Biochemist: The target is a bacterial BrnT family toxin.

Target sequence: MDCEFDPQKSAINKEKHGIDFIEAQQLWQDITALEVPARSETEERYALIAFYNCKIWTVIFTRREGKIRIISCRRARDGEKKAYHNS

Starting nanobody, numbered sequentially: EVQLVESGGGVVQPGGSLRLSCAASGFRFRGITMEWVRQAPGKGPEWVSSITFDGSYKLYADSVKGRFTISRDNSKNTLYLQMNSLRPEDTALYYCARGPAFSLSGGGGGFGYSSQGTLVTVSS

This is the structural model for those sequences.
């Protein structure tokens, strides 16, 4: 996968949410993953809602020139879980 | 099980057109980005184009911009690539993939399985 990220933000995300951005790339292995638009003030962002390690996660990312950039990854919110299961 | 079946390849002369199709099953097609990747004889895979889950955003490699158009029909679980103004350097085996399919560092990404790809040969 063509992926980039800020290593310092990845480490902070691990401390805060229990997952770093290397591990978050595994969310794309879920064949029932669901992409949705995510809000941003300055760029188009997307969320991937996916099952990994017995939990549903939401990774926020952006796209540029065939690559993705992971911005954050956290446990899915209730509405995101509903969208994932209902789709 | 994930299946991706490409079709529409063939032999064409330079300047010709082809439309590739990819029939998808075994995953949530309408919930994920889809991509085209090609592999020329004796070369590594090259990303060609991507389309977001709803078709609202499309990306192209510089080598194909203005000549190729990616599209999808989520009601039919089908991905397309319209190839116009074909050149000999477009000769390759074309694969569709559940995106992102292309890996920089072996970390993996979302994969669809491709059984064969579809061969495009552009020659005079």
């Amino acid at each position: 996968m063509d992926c980039e990220f800020d290593p310092q933000k990845s480490a902070i995300n691990k401390e805060k949410h229990g997952i770093d951005f290397i591990e978050a790339q595994q969310l794309w292995q879920d064949i029932t993953a669901l992409e949705v638009p995510a809000r941003s003030e300055t760029e188009e962002r997307y969320a991937l809602i996916a099952f990994y390690n017995c939990k549903i996660w939401t990774v926020i990312f952006t796209r540029r020139e065939g690559k993705i950039r992971i911005i954050s990854c956290r446990r899915a919110r209730d509405g995101e879980k509903k969208a994932y299961h209902n789709s | 099980e994930v299946q991706l079946v490409e079709s529409g390849g063939g032999v064409v002369q330079p300047g010709g057109s082809l439309r590739l199709s990819c029939a998808a099953s075994g995953f949530r097609f309408r919930g994920i980005t889809m991509e085209w990747v090609r592999q020329a004889p004796g070369k590594g895979p090259e990303w060609v184009s991507s389309i977001t889950f709803d078709g609202s955003y499309k990306l192209y490699a510089d080598s194909v911009k203005g000549r190729f158009t990616i599209s999808r029909d989520n009601s039919k679980n089908t991905l397309y690539l319209q190839m116009n103004s074909l050149r000999p350097e477009d000769t390759a085996l074309y694969y569709c993939a559940r995106g992102p399919a292309f890996s920089l560092s072996g970390g993996g990404g979302g994969f669809g399985y491709s059984s064969q790809g579809t061969l495009v040969t552009v020659s005079s």

Structural biologist: All structures and binding effects here come from computed models of the complex, not from measurements.

Biochemist: What does P100A+S103A do to the nanobody?

Structural biologist: It comes out ahead in the prediction and becomes the template, the design that takes the next swaps. Pro100 rests against the target's Met1 and Trp28, while Ala100 sits against Trp28 and Ile68. Ser103 only grazes target Met1 and Asp2, whereas Ala103 forms a backbone-to-backbone hydrogen bond with Asp2. Losing the rigid proline may let the loop settle, though either swap could be responsible.

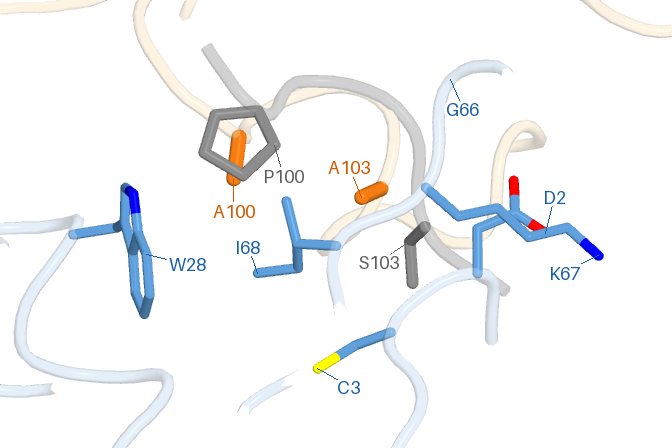
P100A+S103A near target Asp2, Trp28 and Ile68, with the old binder overlaid on the new pose, old side chains gray, new ones orange and target residues blue. Dashes in these pictures mark polar contacts in a single prediction; the discussion ignores those that don't recur across predictions.

Biochemist: How about R28N+R98L+L104Y?

Structural biologist: That mutant is predicted to bind far more weakly. In the template, Arg28 hydrogen-bonds to the target backbone at Thr32, Tyr84 and Ser87, and Arg98 does so at Trp28 and Asp30. Binder Leu104 lies against target Cys3, Gln25, Trp28 and Ile68. Asparagine has less reach than arginine, and leucine's side chain cannot hydrogen-bond, but the mutant has no reliable placement to show what is lost.

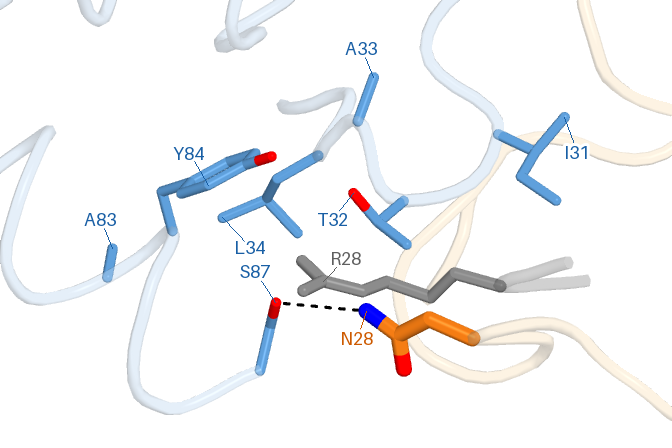
R28N near target Thr32, Tyr84 and Ser87.

Biochemist: And F27W+T52I+A100N?

Structural biologist: It falls far behind in the prediction. The template's Phe27 touches target Ile31, and its Thr52 touches target Tyr46. The new contacts are uncertain, but all three side chains grow, and polar Asn100 may be ill suited to the target's greasy Trp28 and Ile68.

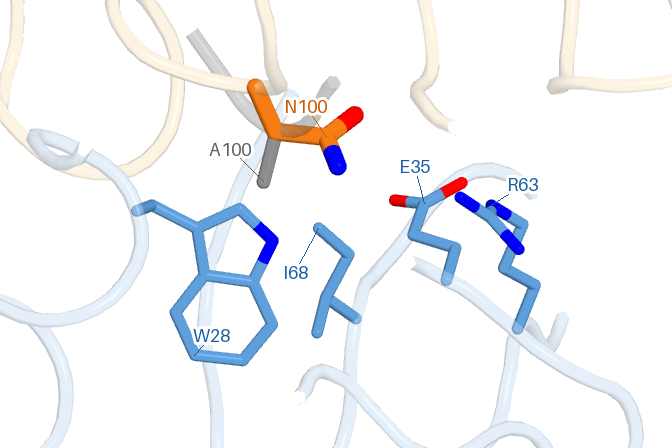
A100N near target Trp28 and Ile68.

Biochemist: What happens with Y57M+A100V?

Structural biologist: This one comes out behind, though less severely. Binder Tyr57 only brushes target Glu44 and Tyr46, and methionine removes its ring and hydroxyl. Branched valine might crowd the spot that Ala100 fills, but without a dependable pose that is only an inference.

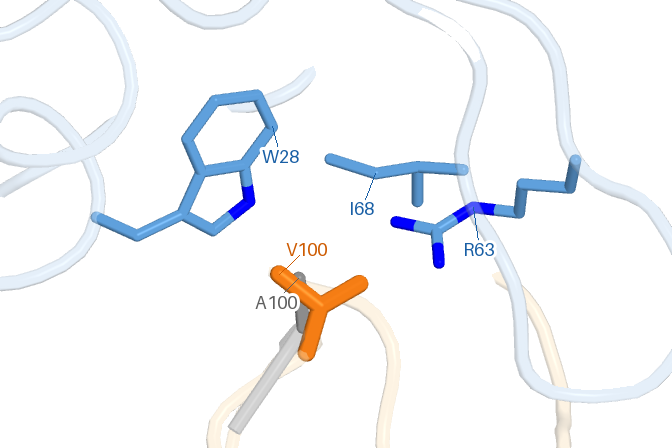
A100V near target Trp28, Arg63 and Ile68.

Biochemist: What about F27M+I32W+F111Q?

Structural biologist: Predicted binding is much weaker. The mutant gives up the Phe27 ring that meets target Ile31. Binder Ile32 has only marginal contact with target Glu35 and Leu48, as does binder Phe111 with target Gln29. Those two may instead support the nanobody's own loops, but the model is too uncertain to settle the cause.

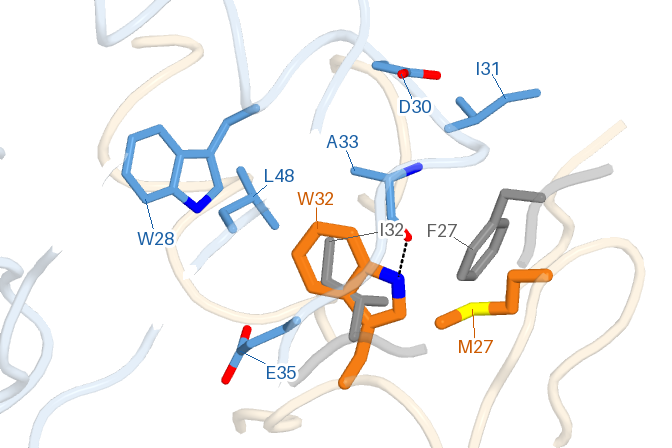
F27M+I32W near target Ile31, Glu35 and Leu48.

Biochemist: How does G31A+F53R+A100F fare?

Structural biologist: It comes out well behind, with no trustworthy pose. Binder Gly31 pairs its backbone with that of target Glu35, and binder Phe53 covers target Glu35, Val36 and Pro37. Alanine could disturb a backbone shape that glycine allows, arginine adds charge, and phenylalanine may be too large to replace Ala100.

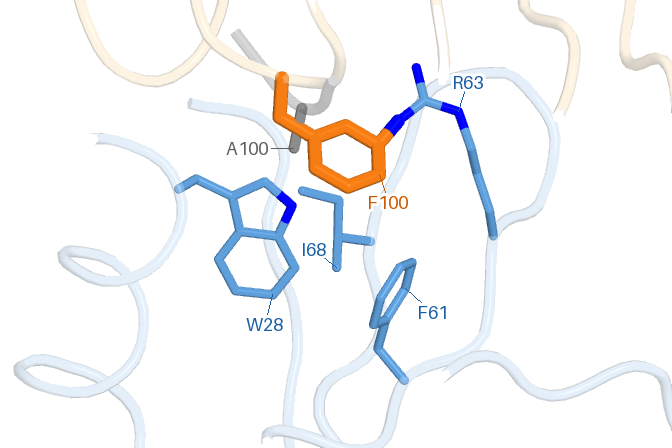
A100F near target Trp28, Phe61 and Ile68.

Biochemist: And R28N+A100F as a pair?

Structural biologist: The pair is predicted to bind much more weakly and cannot be placed with confidence. Shortening Arg28 probably costs hydrogen bonds to the target backbone, while the ring at binder position 100 may crowd target Trp28 and Ile68. Neither swap appears alone, so their effects stay entangled.

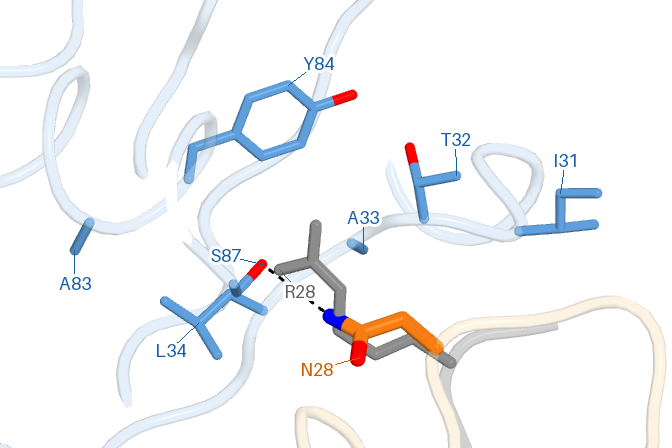
R28N beside target Ile31, Thr32 and Tyr84.

Biochemist: What does T52S+A100V+L104F give?

Structural biologist: A mutant far behind the template in the prediction. Serine trims a methyl group beside target Tyr46, while the other swaps enlarge two binder residues that both touch target Trp28 and Ile68. Overfilling that shared patch is plausible, although the new arrangement is unresolved.

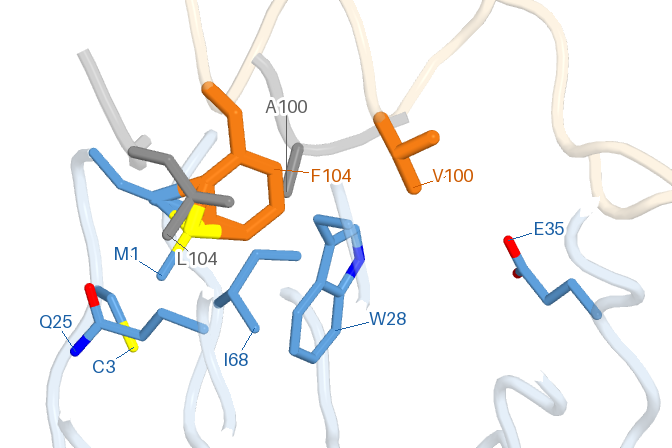
A100V+L104F near target Cys3, Gln25, Trp28 and Ile68.

Biochemist: How about R28I+G31K+L104T?

Structural biologist: Binding is expected to be far weaker. No clear pose emerges, but isoleucine lacks Arg28's side-chain hydrogen-bond donors, lysine adds bulk where Gly31 meets the target backbone, and threonine offers target Trp28 less hydrophobic surface than Leu104 does.

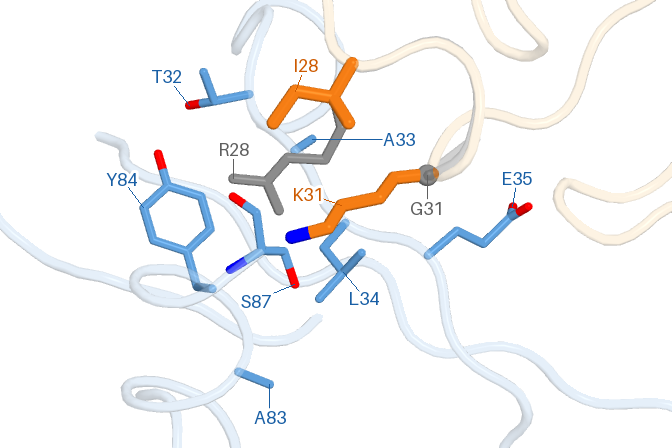
R28I+G31K overlaid on the template's pose, near target Thr32, Glu35 and Tyr84.

Biochemist: What about the aromatic set T52F+R98W+A100Y?

Structural biologist: It lands far behind in the prediction, its contacts uncertain. Tryptophan is unlikely to reproduce Arg98's bonds to the backbone of target Trp28 and Asp30. The other rings replace small binder residues already touching the target, where there may be little spare room.

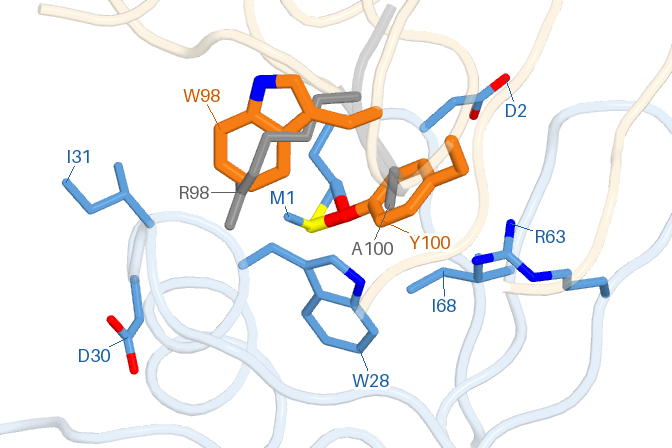
R98W+A100Y near target Trp28, Asp30 and Ile68.

Biochemist: And T33R+L59T+F111T?

Structural biologist: This mutant is modelled to bind much more weakly. Binder Thr33 hydrogen-bonds to target Glu35 and, like binder Leu59, leans on target Arg63. Arginine might seem a good partner for the glutamate, but it would also bring bulk and positive charge beside Arg63. The new threonines shed hydrophobic surface too, and no reliable pose separates these explanations.

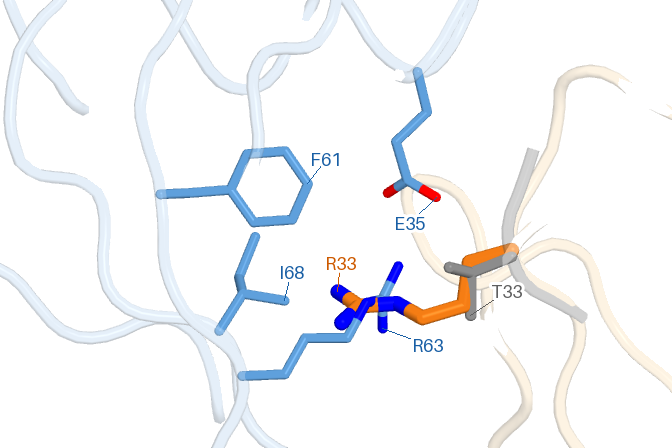
T33R overlaid on the template's pose, near target Glu35 and Arg63.

Biochemist: What happens with R30N+F53P?

Structural biologist: It comes out far ahead in the prediction and becomes the template. The contacts don't explain why. Neither arginine nor asparagine at binder position 30 touches the target consistently. Pro53 keeps Phe53's contact with target Glu35 but loses Val36 and Pro37, and binder Leu59 leaves target Arg63. Proline might stiffen its loop in a useful shape, though the gain belongs to the pair.

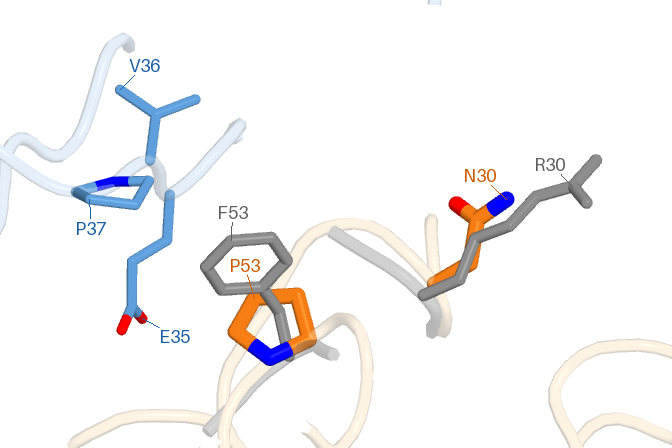
R30N+F53P with target Glu35, Val36 and Pro37.

Biochemist: How does R98K+L104K fare?

Structural biologist: Far weaker binding is predicted, with no settled pose. Lysine keeps Arg98's charge but lacks the flat, forked group that suits bonding to the target backbone at both Trp28 and Asp30. Replacing Leu104, which rests on target Gln25 and Trp28, may also push a charge into a poorly hydrated spot.

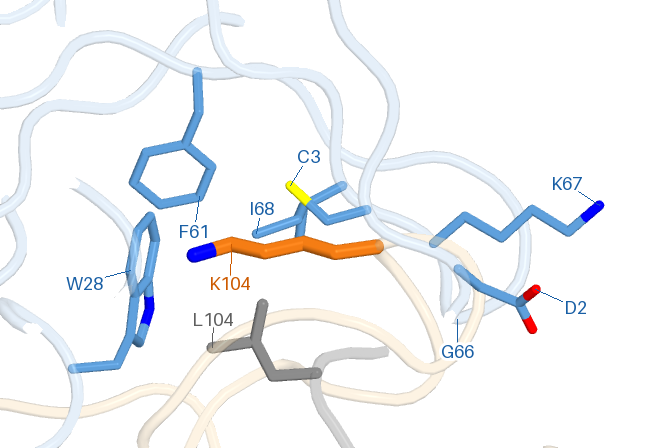
L104K overlaid on the template's pose, near target Cys3, Trp28 and Ile68.

Biochemist: What about T33S+Y57N+S105R?

Structural biologist: It is predicted to bind more tightly, so all three swaps join the template. Ser33 keeps threonine's hydrogen bonds to target Glu35 and Arg63, while losing its packing against Arg63. Where Tyr57 simply rests on target Glu44, Asn57 hydrogen-bonds to both Glu44 and Tyr46. Ser105 has no steady partner, but Arg105 forms a salt bridge with target Asp2. Binder Gly108 also gains a backbone hydrogen bond to target Gln29. Better polar pairing probably helps, though no single swap can take the credit.

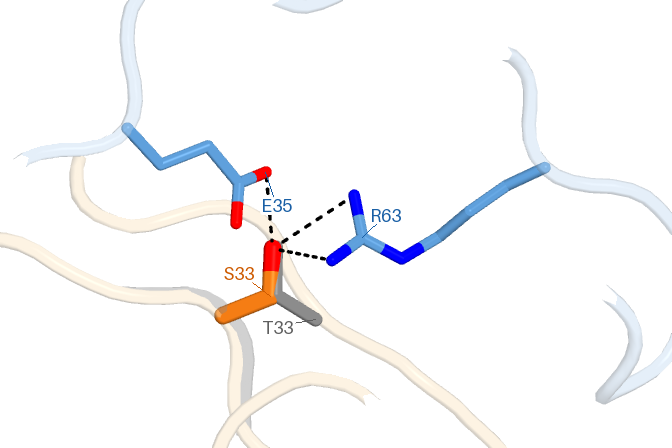
T33S near target Glu35 and Arg63.

Biochemist: And R98I+R105Q?

Structural biologist: That one drops far behind in the prediction. Its placement is uncertain, but isoleucine's side chain cannot make Arg98's bonds to the target backbone, and neutral glutamine cannot keep the salt bridge with target Asp2.

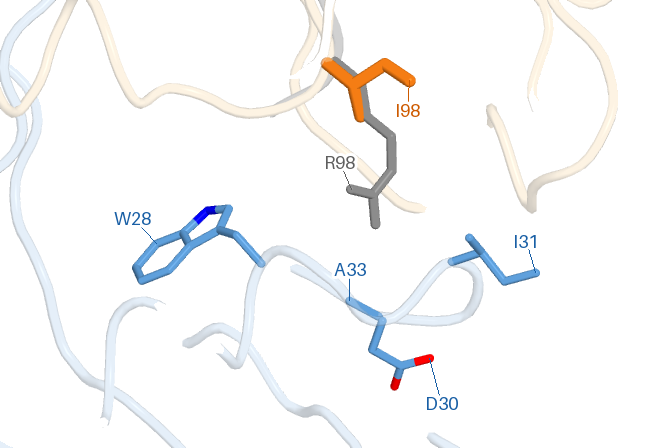
R98I overlaid on the template's pose, near target Trp28 and Asp30.

Biochemist: What does R28M+R98L do?

Structural biologist: It is predicted to bind far more weakly, with no dependable pose. The template's Arg28 bonds to the target backbone at Thr32 and Tyr84, and its Arg98 at Trp28 and Asp30. Methionine and leucine keep some bulk but have no side-chain donors, which suggests that packing alone is not enough at one or both sites.

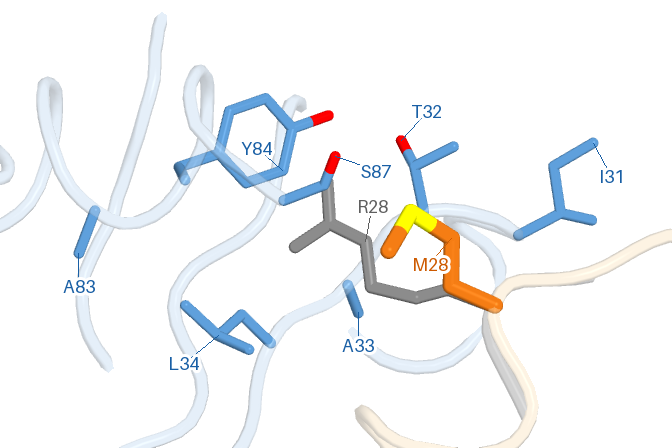
R28M overlaid on the template's pose, near target Thr32, Tyr84 and Ser87.

Biochemist: Which design is best overall?

Structural biologist: The one carrying R30N+T33S+F53P+Y57N+P100A+S103A+S105R. It comes out far ahead of the starting nanobody, with a confidently predicted interface.

Its sequence: EVQLVESGGGVVQPGGSLRLSCAASGFRFNGISMEWVRQAPGKGPEWVSSITPDGSNKLYADSVKGRFTISRDNSKNTLYLQMNSLRPEDTALYYCARGAAFALRGGGGGFGYSSQGTLVTVSS

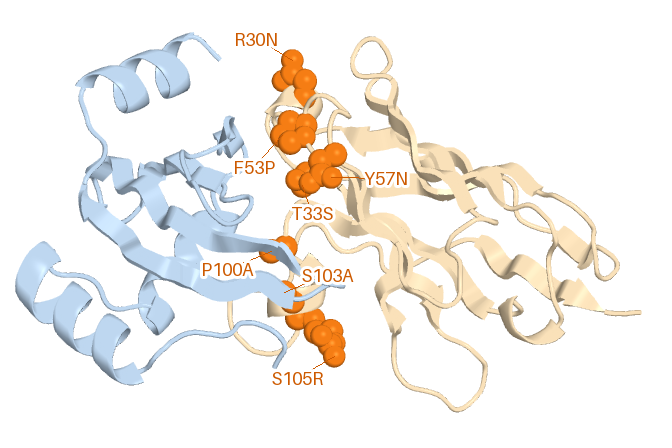
The whole final complex, with the target pale blue, the binder pale orange and side chains that differ from the start as orange spheres.

Biochemist: So what does this target want from a binder?

Structural biologist: The predictions favor hydrogen bonds to its exposed backbone. Binder Arg28 reaches target Thr32 and Tyr84, and binder Arg98 reaches target Trp28 and Asp30. The main chains of binder Arg28, Gly31 and Ala103 pair with those of target Ile31, Glu35 and Asp2, respectively.

They also favor closely fitted hydrophobic contacts: a small Ala100 and an aliphatic Leu104 against target Trp28 and Ile68, and the Phe27 ring against target Ile31. The target's acidic residues suit polar partners, with binder Ser33 at Glu35, Asn57 at Glu44 and Arg105 at Asp2. Binder Asn30 and Pro53 are favored together, for unclear reasons.

The predictions argue against replacing binder Arg28 or Arg98, enlarging Gly31 or Ala100, putting a long positive side chain at position 33, or making Leu104 aromatic or polar. Every mutant combines swaps, so these preferences are inferences, best supported where the pattern recurs, at binder positions 28, 98, 100 and 104.